# Minibinder substitutions against ribosomal protein bL25

The target was large ribosomal subunit protein bL25 from Acetobacteraceae.

Target sequence: MAAKKFVELNVEMRAKAGKGAARATRREGLVPGVVYGGKSEPVMIAIDPRLIMRELHGSWRSQLYQILVDGKKTSVALMRSVQMHPVTDRPLHVDFQRMVAGQHIRVEIPVHFIGEDECPGFKRDGVLNTVYHSVEINCDVDHIPEAFVADLTGLDIHDTISWSQLKGTENVTHTNQNEEDFVIASISAPTIAVEVEDEAAEGAEGETAEAATEAAASEE

Starting binder sequence: GKEEELLREFREALEEAKRKPGGDYDDFWEIFIEFLRKNPELFEKLREIMMEEYREYLERRRRQ

Modelled complex:
């Protein structure tokens, strides 16, 4: 049961800490990395780039990984960053932070929006302006939320939805230092209505031009 | 304080890596790992600085 909770990643330990060890690892076709955190010293690793690229397509920022060294389970970690080569888009380095039971960690949790069909603002062709597609929180490593839910039901143009209105935020604390109850999203004046008004203004420019022509003819 | 001085020392070490003939990302990484081992709590700050300096280094090389 616990194994289904963690994605397993096989890595090779790199005991040698000489100059150019990272270059040597890449010459072998592997990605150098580090496993840090907990009460242990950082451990240098090498990992198959195909495993990294596979995980980058998913929710890797909140996914816990079981690190396997020579096939043996060692520690559970979050993948904190992957440095990509700016030209080739291949991973240069990967960083894993070890998790300790009961530890509070910072993770980025996505926000899902529901209730669009029951949103008066959308019925008036309003547009959702999303300020935060995800929120960084501080939570217990054992209780990482899958997602927060922003219910748009009943919101009209110029209404907002804030952190306190999200579902799934019990027992977690956001890390936004600027505001305790910050805006997640808002509903803005209709872009379609503006485009229709511009198209109607183009057609109304025909009518307005007719009126302006009539006014200009009257003045003449 | 001690953190600011450490980060300054880190930036200076990265500047030396920028001056090496044929220097690349691995030179930056090795320095990063040295500082990380002594200061594991500063991982995010050290990584951010290293990436900033590496991007600046790449821009400088393109202009040459």

All structures and binding outcomes described here were computed, not measured in a laboratory.

## Design 1: W to M at position 29, L to R at 36, R to P at 37

The starting binder, the first reference, could not be placed reliably on the target, so W29, L36 and R37 in its second helix had no assignable partners. Where these substitutions were made, predicted affinity slipped. The placement remained uncertain, leaving no contacts to explain the loss, although proline often disrupts helices.

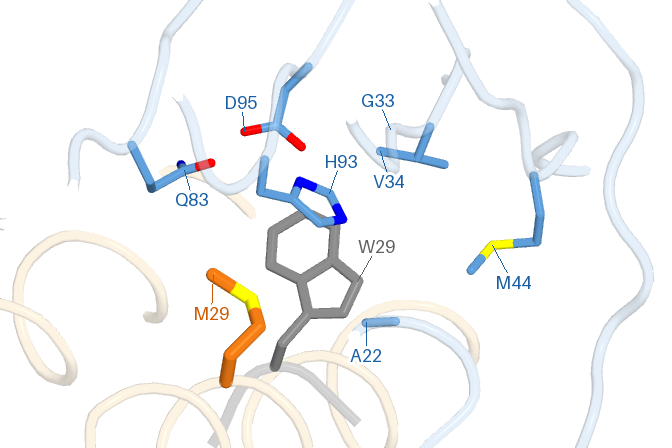
W to M at position 29 with target V34, M44, H93 and D95, showing the old side chain in gray, the new one in orange and target residues in blue. These views use one predicted model apiece and draw its polar contacts as dashes; the description keeps to bonds found in a majority of the models.

## Design 2: D to R at position 26, L to F at 58

Binder D26 in the second helix and L58 in the third had no established contacts. When assessed, the variant was predicted to perform like the reference and was not kept. Its R26 grazed target R23 and R26, while F58 rested on target P86 and L92. Any benefit from the ring may have been offset by bringing positive charges together.

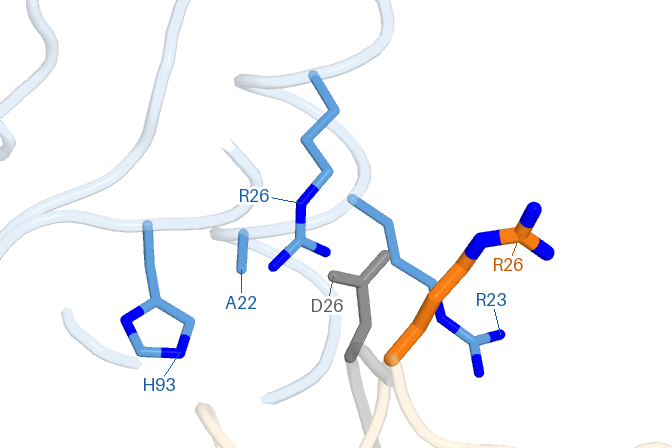
D to R at position 26 with target A22, R23, R26 and H93.

## Design 3: R to Y at position 47, L to W at 58

Neither R47 nor L58, both in the binder's third helix, had a known partner. Of the two, the reference and this variant, the better predicted binder was the reference. The added aromatic rings produced no dependable pose, and the cause of the decline was unclear.

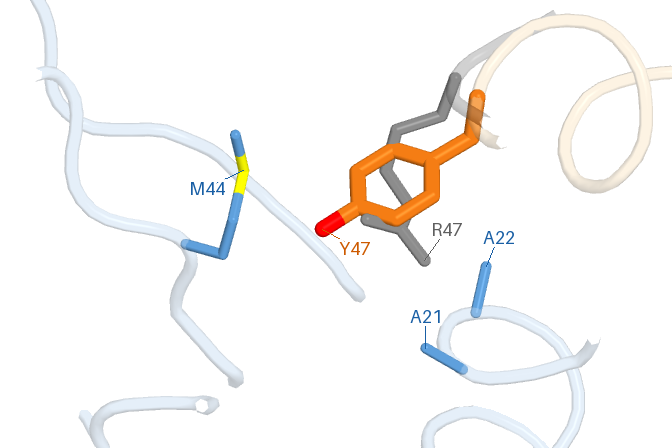
R to Y at position 47 with target A21, A22 and M44, the old binder overlaid on the new pose.

## Design 4: E to K at position 30, R to L at 37, F to L at 43

Binder E30 and R37 lay in the second helix and F43 in the third, all without defined contacts. Bearing these substitutions, the binder was expected to bind less strongly. Its position stayed unresolved, so the charge changes could not be separated from the loss of the ring.

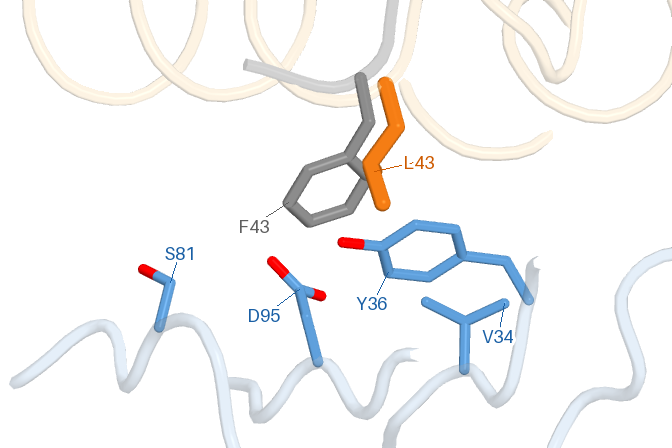
F to L at position 43 with target V34, Y36, S81 and D95.

## Design 5: Y to Q at position 25, W to S at 29

The partners of Y25 and W29, aromatic residues of the binder's second helix, were undetermined. In summary, the direction of predicted binding was downward. No trustworthy pose emerged, but smaller polar side chains may have left less surface to bury against the target.

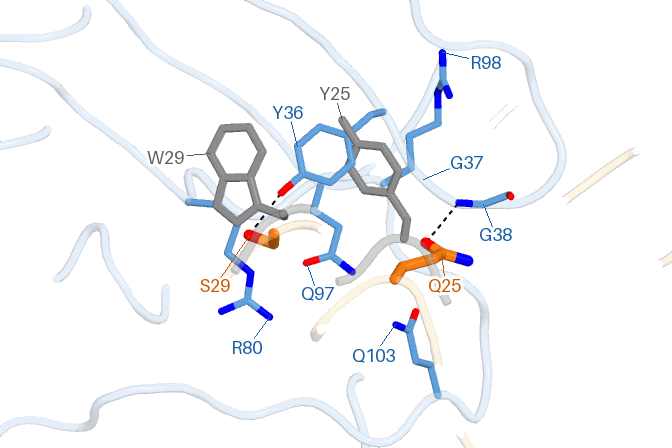
Y to Q at position 25 and W to S at 29 with target Y36, R80 and Q97, the old binder overlaid on the new pose.

## Design 6: D to F at position 24, E to A at 30, F to R at 43

Binder D24 sat in the loop before the second helix and, like E30 and F43, had no identifiable partner. Once these substitutions were introduced, the modelled interaction weakened. The binder became less acidic, but without a reliable placement the loss could not be explained.

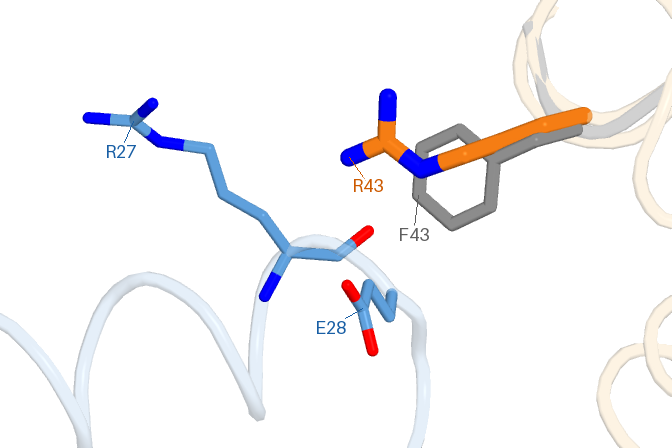
F to R at position 43 with target R27 and E28, the old binder overlaid on the new pose.

## Design 7: D to Q at position 27, W to T at 29, R to V at 37

D27, W29 and R37 all belonged to the binder's second helix, and their contacts were unknown. Where these substitutions were made, computed affinity fell, and the starting binder remained the reference. Docking was again uncertain. Threonine and valine are relatively poor helix formers, which may have contributed.

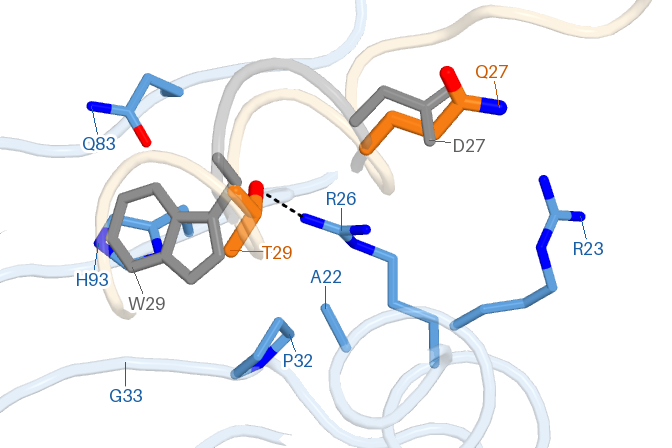
W to T at position 29 and D to Q at 27 with target A22, R23, R26 and H93.

## Design 8: F to W at position 43

F43, early in the binder's third helix, had no settled contacts. Assessed with tryptophan there, the binder far outperformed the reference in the prediction and replaced it. W43 lay against target Y36, G37 and Q97. The larger ring probably helped define a pose by covering this strand and the adjoining surface.

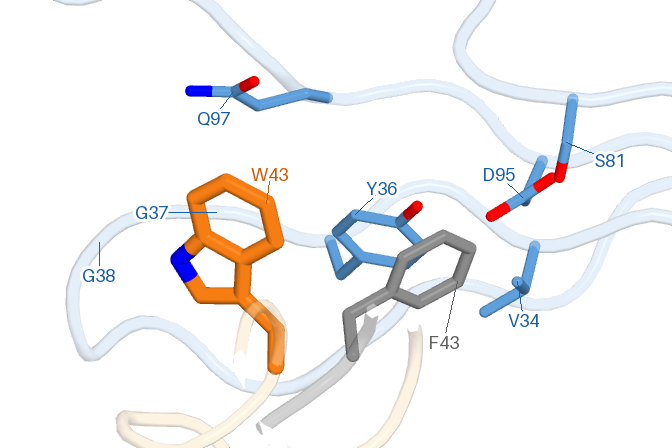
F to W at position 43 with target Y36, G37 and Q97.

## Design 9: E to D at position 3, R to H at 47, M to Y at 50

Binder E3, in the first helix, made no lasting target contact. In the third helix, R47 leaned on target R80 and M50 brushed target Q83. Of the reference and this variant, the better predicted binder was the variant, which became the reference.

H47 hydrogen-bonded to target S81 and Y50 packed against target Q83, while D3 stayed out of the interface. Removing a positive charge beside target R80 and covering Q83 more fully could both have helped, though neither was tested alone. The gain came despite binder K20 approaching the similarly charged target K19.

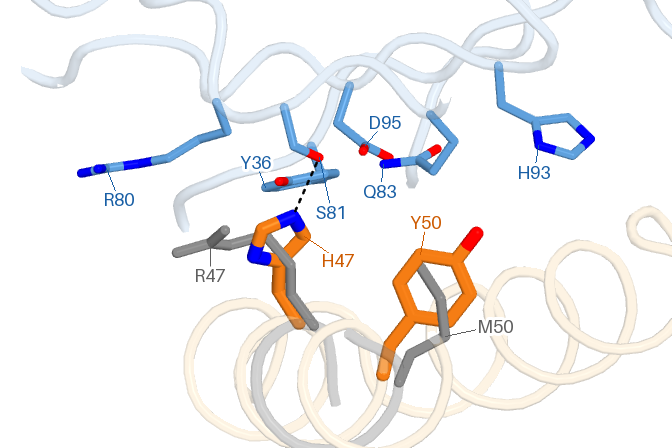
R to H at position 47 and M to Y at 50 with target R80, S81, Q83 and D95.

## Design 10: Y to D at position 25, W to G at 43

Binder Y25 rested on target H85, P86 and L92, and W43 covered target Y36, G37 and Q97. Bearing both substitutions, the binder was predicted to bind more strongly and became the reference.

D25 retained contact with target L92, while G43 only skimmed target Y36. Target K19 gained a salt bridge from binder D24 and contact with D26 and D27, and lost its contact with binder E30 and its unfavorable proximity to K20. Binder D26 gave up a hydrogen bond to target H93. A more acidic helix may have suited this basic region, though the substitutions were not separated. The tryptophan that had helped earlier was evidently dispensable in this combination.

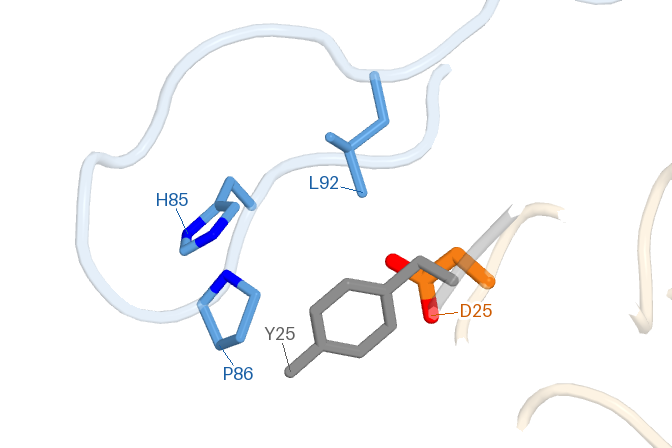
Y to D at position 25 with target H85, P86 and L92.

## Design 11: D to Y at position 27, E to L at 44

Binder D27 formed a salt bridge with target K19. E44, in the third helix, lightly touched target Y36, R80, Q97, Q103 and R106. In summary, predicted binding showed no clear movement, and the reference was retained.

Y27 found no stable partner, and L44 lay against target Q97. Binder D26 left target K19 for A22 and H93, while binder W29 reached target A22 but lost a hydrogen bond to H93. These exchanges may have roughly cancelled.

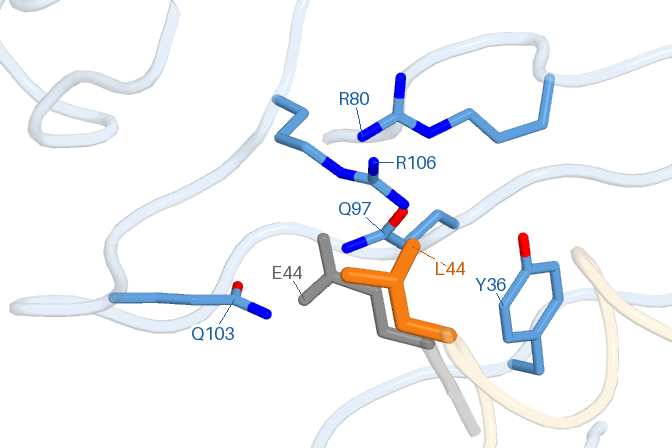
E to L at position 44 with target Y36, R80, Q97, Q103 and R106.

## Design 12: E to D at position 30, Y to W at 57

Binder E30 lay against target G18 in a loop and hydrogen-bonded to its backbone. Y57, in the third helix, had no persistent target contact. Once the substitutions were introduced, the modelled interaction strengthened, and this design became the reference.

D30 still touched target G18, without the hydrogen bond, and W57 remained off the target. Binder D26 gained a hydrogen bond to target H93 and Y50 one to target Q83, while W29 settled against target A22. Binder D24, D26 and D27 lost contacts with target K19. The shorter acid may have let the helix seat differently, but an indirect effect of W57 could not be excluded.

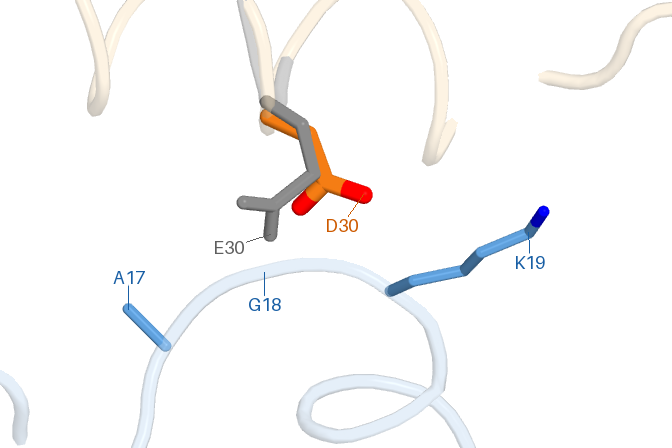
E to D at position 30 with target A17, G18 and K19.

## Design 13: F to I at position 32, M to S at 51, R to W at 61

F32, in the binder's second helix, packed against target Y36. In the third helix, M51 rested on target S81 and R61 grazed target P86. Where these substitutions were made, predicted affinity slipped.

I32 lost steady target contact and S51 only brushed target S81 and Q83, although W61 lay on target P86. The binder moved: its D25 left target L92 to pair with target R26, and its D26 exchanged target R26 and H93 for G20 and A22. The smaller side chains at 32 and 51 may have undermined the original seating.

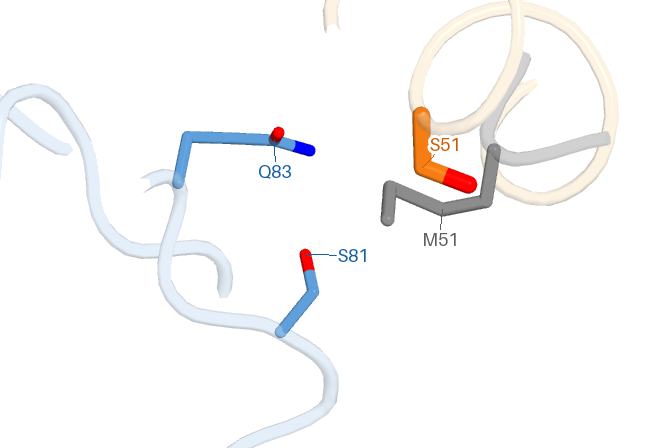
M to S at position 51 with target S81 and Q83.

## Design 14: D to S at position 25, E to Y at 48

Binder D25 touched target L92, and E48, in the third helix, formed a salt bridge with target R106. When assessed, the variant was predicted to perform like the reference and was set aside. S25 made glancing contact with target L92 and H93, and Y48 had no regular partner. Neither acid appeared essential, perhaps because exposed charges often contribute little net binding energy.

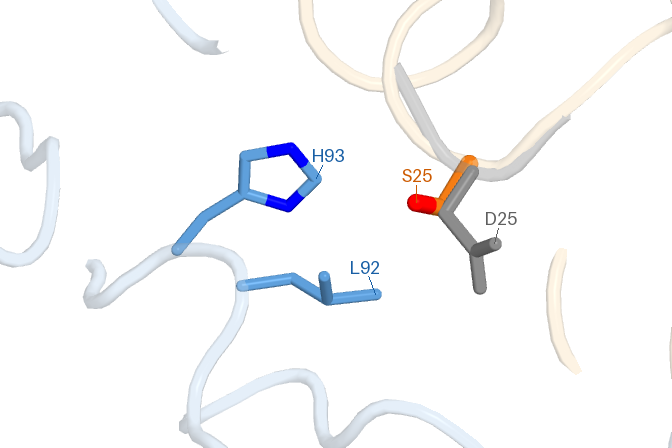
D to S at position 25 with target L92 and H93.

## Design 15: E to V at position 41, E to F at 48

E41, in the binder loop between the second and third helices, lay against target K39, while E48 paired with target R106. Of the reference and this variant, neither was the clearly better predicted binder, so the reference stood. V41 preserved the contact with target K39, suggesting that it needed no charge. F48, like tyrosine before it, did not engage the target.

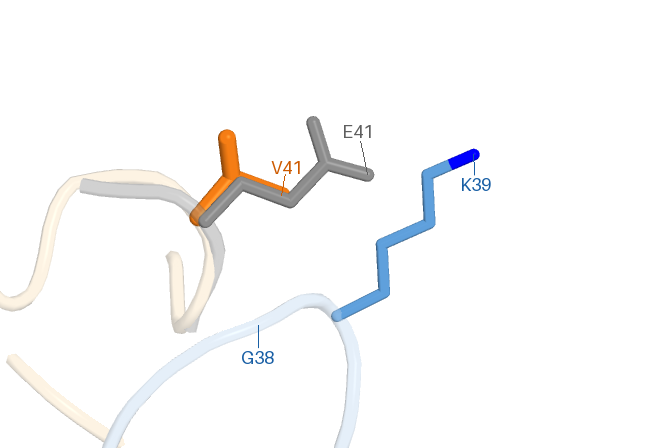
E to V at position 41 with target G38 and K39.

## Design 16: F to G at position 32

The ring of binder F32 packed against target Y36. Bearing glycine instead, the binder was expected to bind less strongly. G32 made no lasting contact, binder W29 lost target P32, and binder Y50 lost both its packing and its hydrogen bond with target Q83. Since isoleucine had also failed to hold target Y36, the ring probably both supplied that contact and supported neighboring parts of the interface. Glycine may also have loosened the helix.

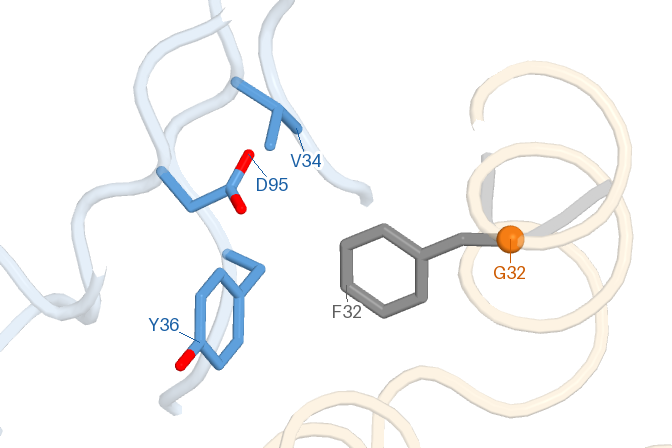
F to G at position 32 with target V34, Y36 and D95.

## Design 17: W to L at position 29, R to L at 37, E to R at 44

Binder W29 contacted target A22, P32, G33, V34, M44 and H93 and hydrogen-bonded to target D95. R37 rested on target P42, and E44 now formed a salt bridge with target R106. In summary, the direction of predicted binding was sharply downward.

L29 kept only target A22, P32 and H93, while L37 touched target V34 and P42. R44 paired with target E136 but sat near the positive target R106. The pose changed, bringing binder D26 and D27 to target R23 and separating binder D25, D26 and F32 from target L92, H93 and Y36, respectively. Losing the broad, hydrogen-bonding indole and reversing the charge at 44 were both plausible causes.

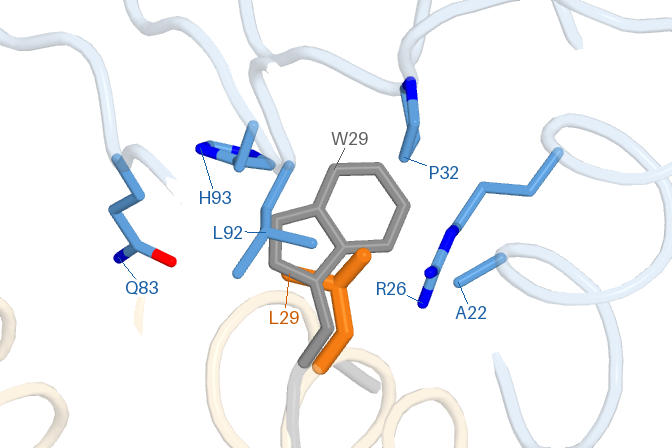
W to L at position 29 with target A22, P32 and H93, the old binder overlaid on the new pose.

## The resulting binder and what the target favors

Design 12 was the best overall, with a confidently modelled interface and far better predicted binding than the start. It carried E to D at position 3, Y to D at 25, E to D at 30, F to G at 43, R to H at 47, M to Y at 50 and Y to W at 57.

Final binder sequence: GKDEELLREFREALEEAKRKPGGDDDDFWDIFIEFLRKNPELGEKLHEIYMEEYREWLERRRRQ

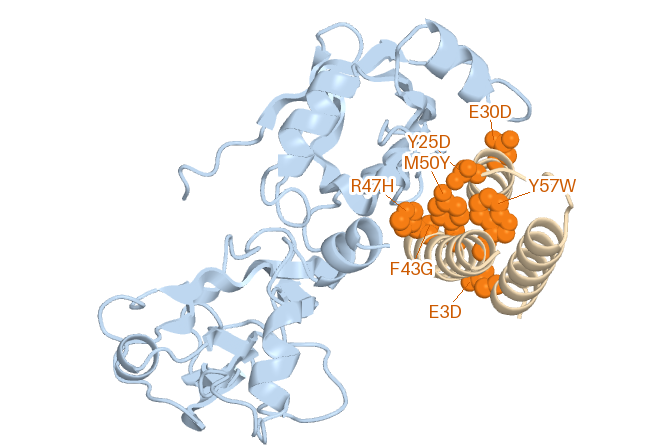
The final complex, with the target in pale blue, the binder in pale orange and side chains differing from the start as orange spheres.

The predictions favored a second helix with large hydrophobic side chains facing the target's strands. Binder W29 covered the patch around target V34, M44 and H93 and hydrogen-bonded to D95, while binder F32, I33 and L36 extended the packing across target V34, Y36 and P42. Acids at binder positions 26 and 30 lay by target R26 and G18, respectively.

On the third helix, the predictions favored side chains that both pack and hydrogen-bond: H47 at target S81 and D95, and Y50 at target Q83, supported by binder M51 and Y54. Binder positions 25, 41 and 48 tolerated uncharged residues, and position 43 needed no bulk in the final setting.

The clearest change to avoid was removing the ring at binder position 32. Every design replacing W29 or R37 also had weaker predicted binding, though always alongside other substitutions. The predictions further suggested keeping positive charge at binder positions 44 and 47 away from target R106 and R80.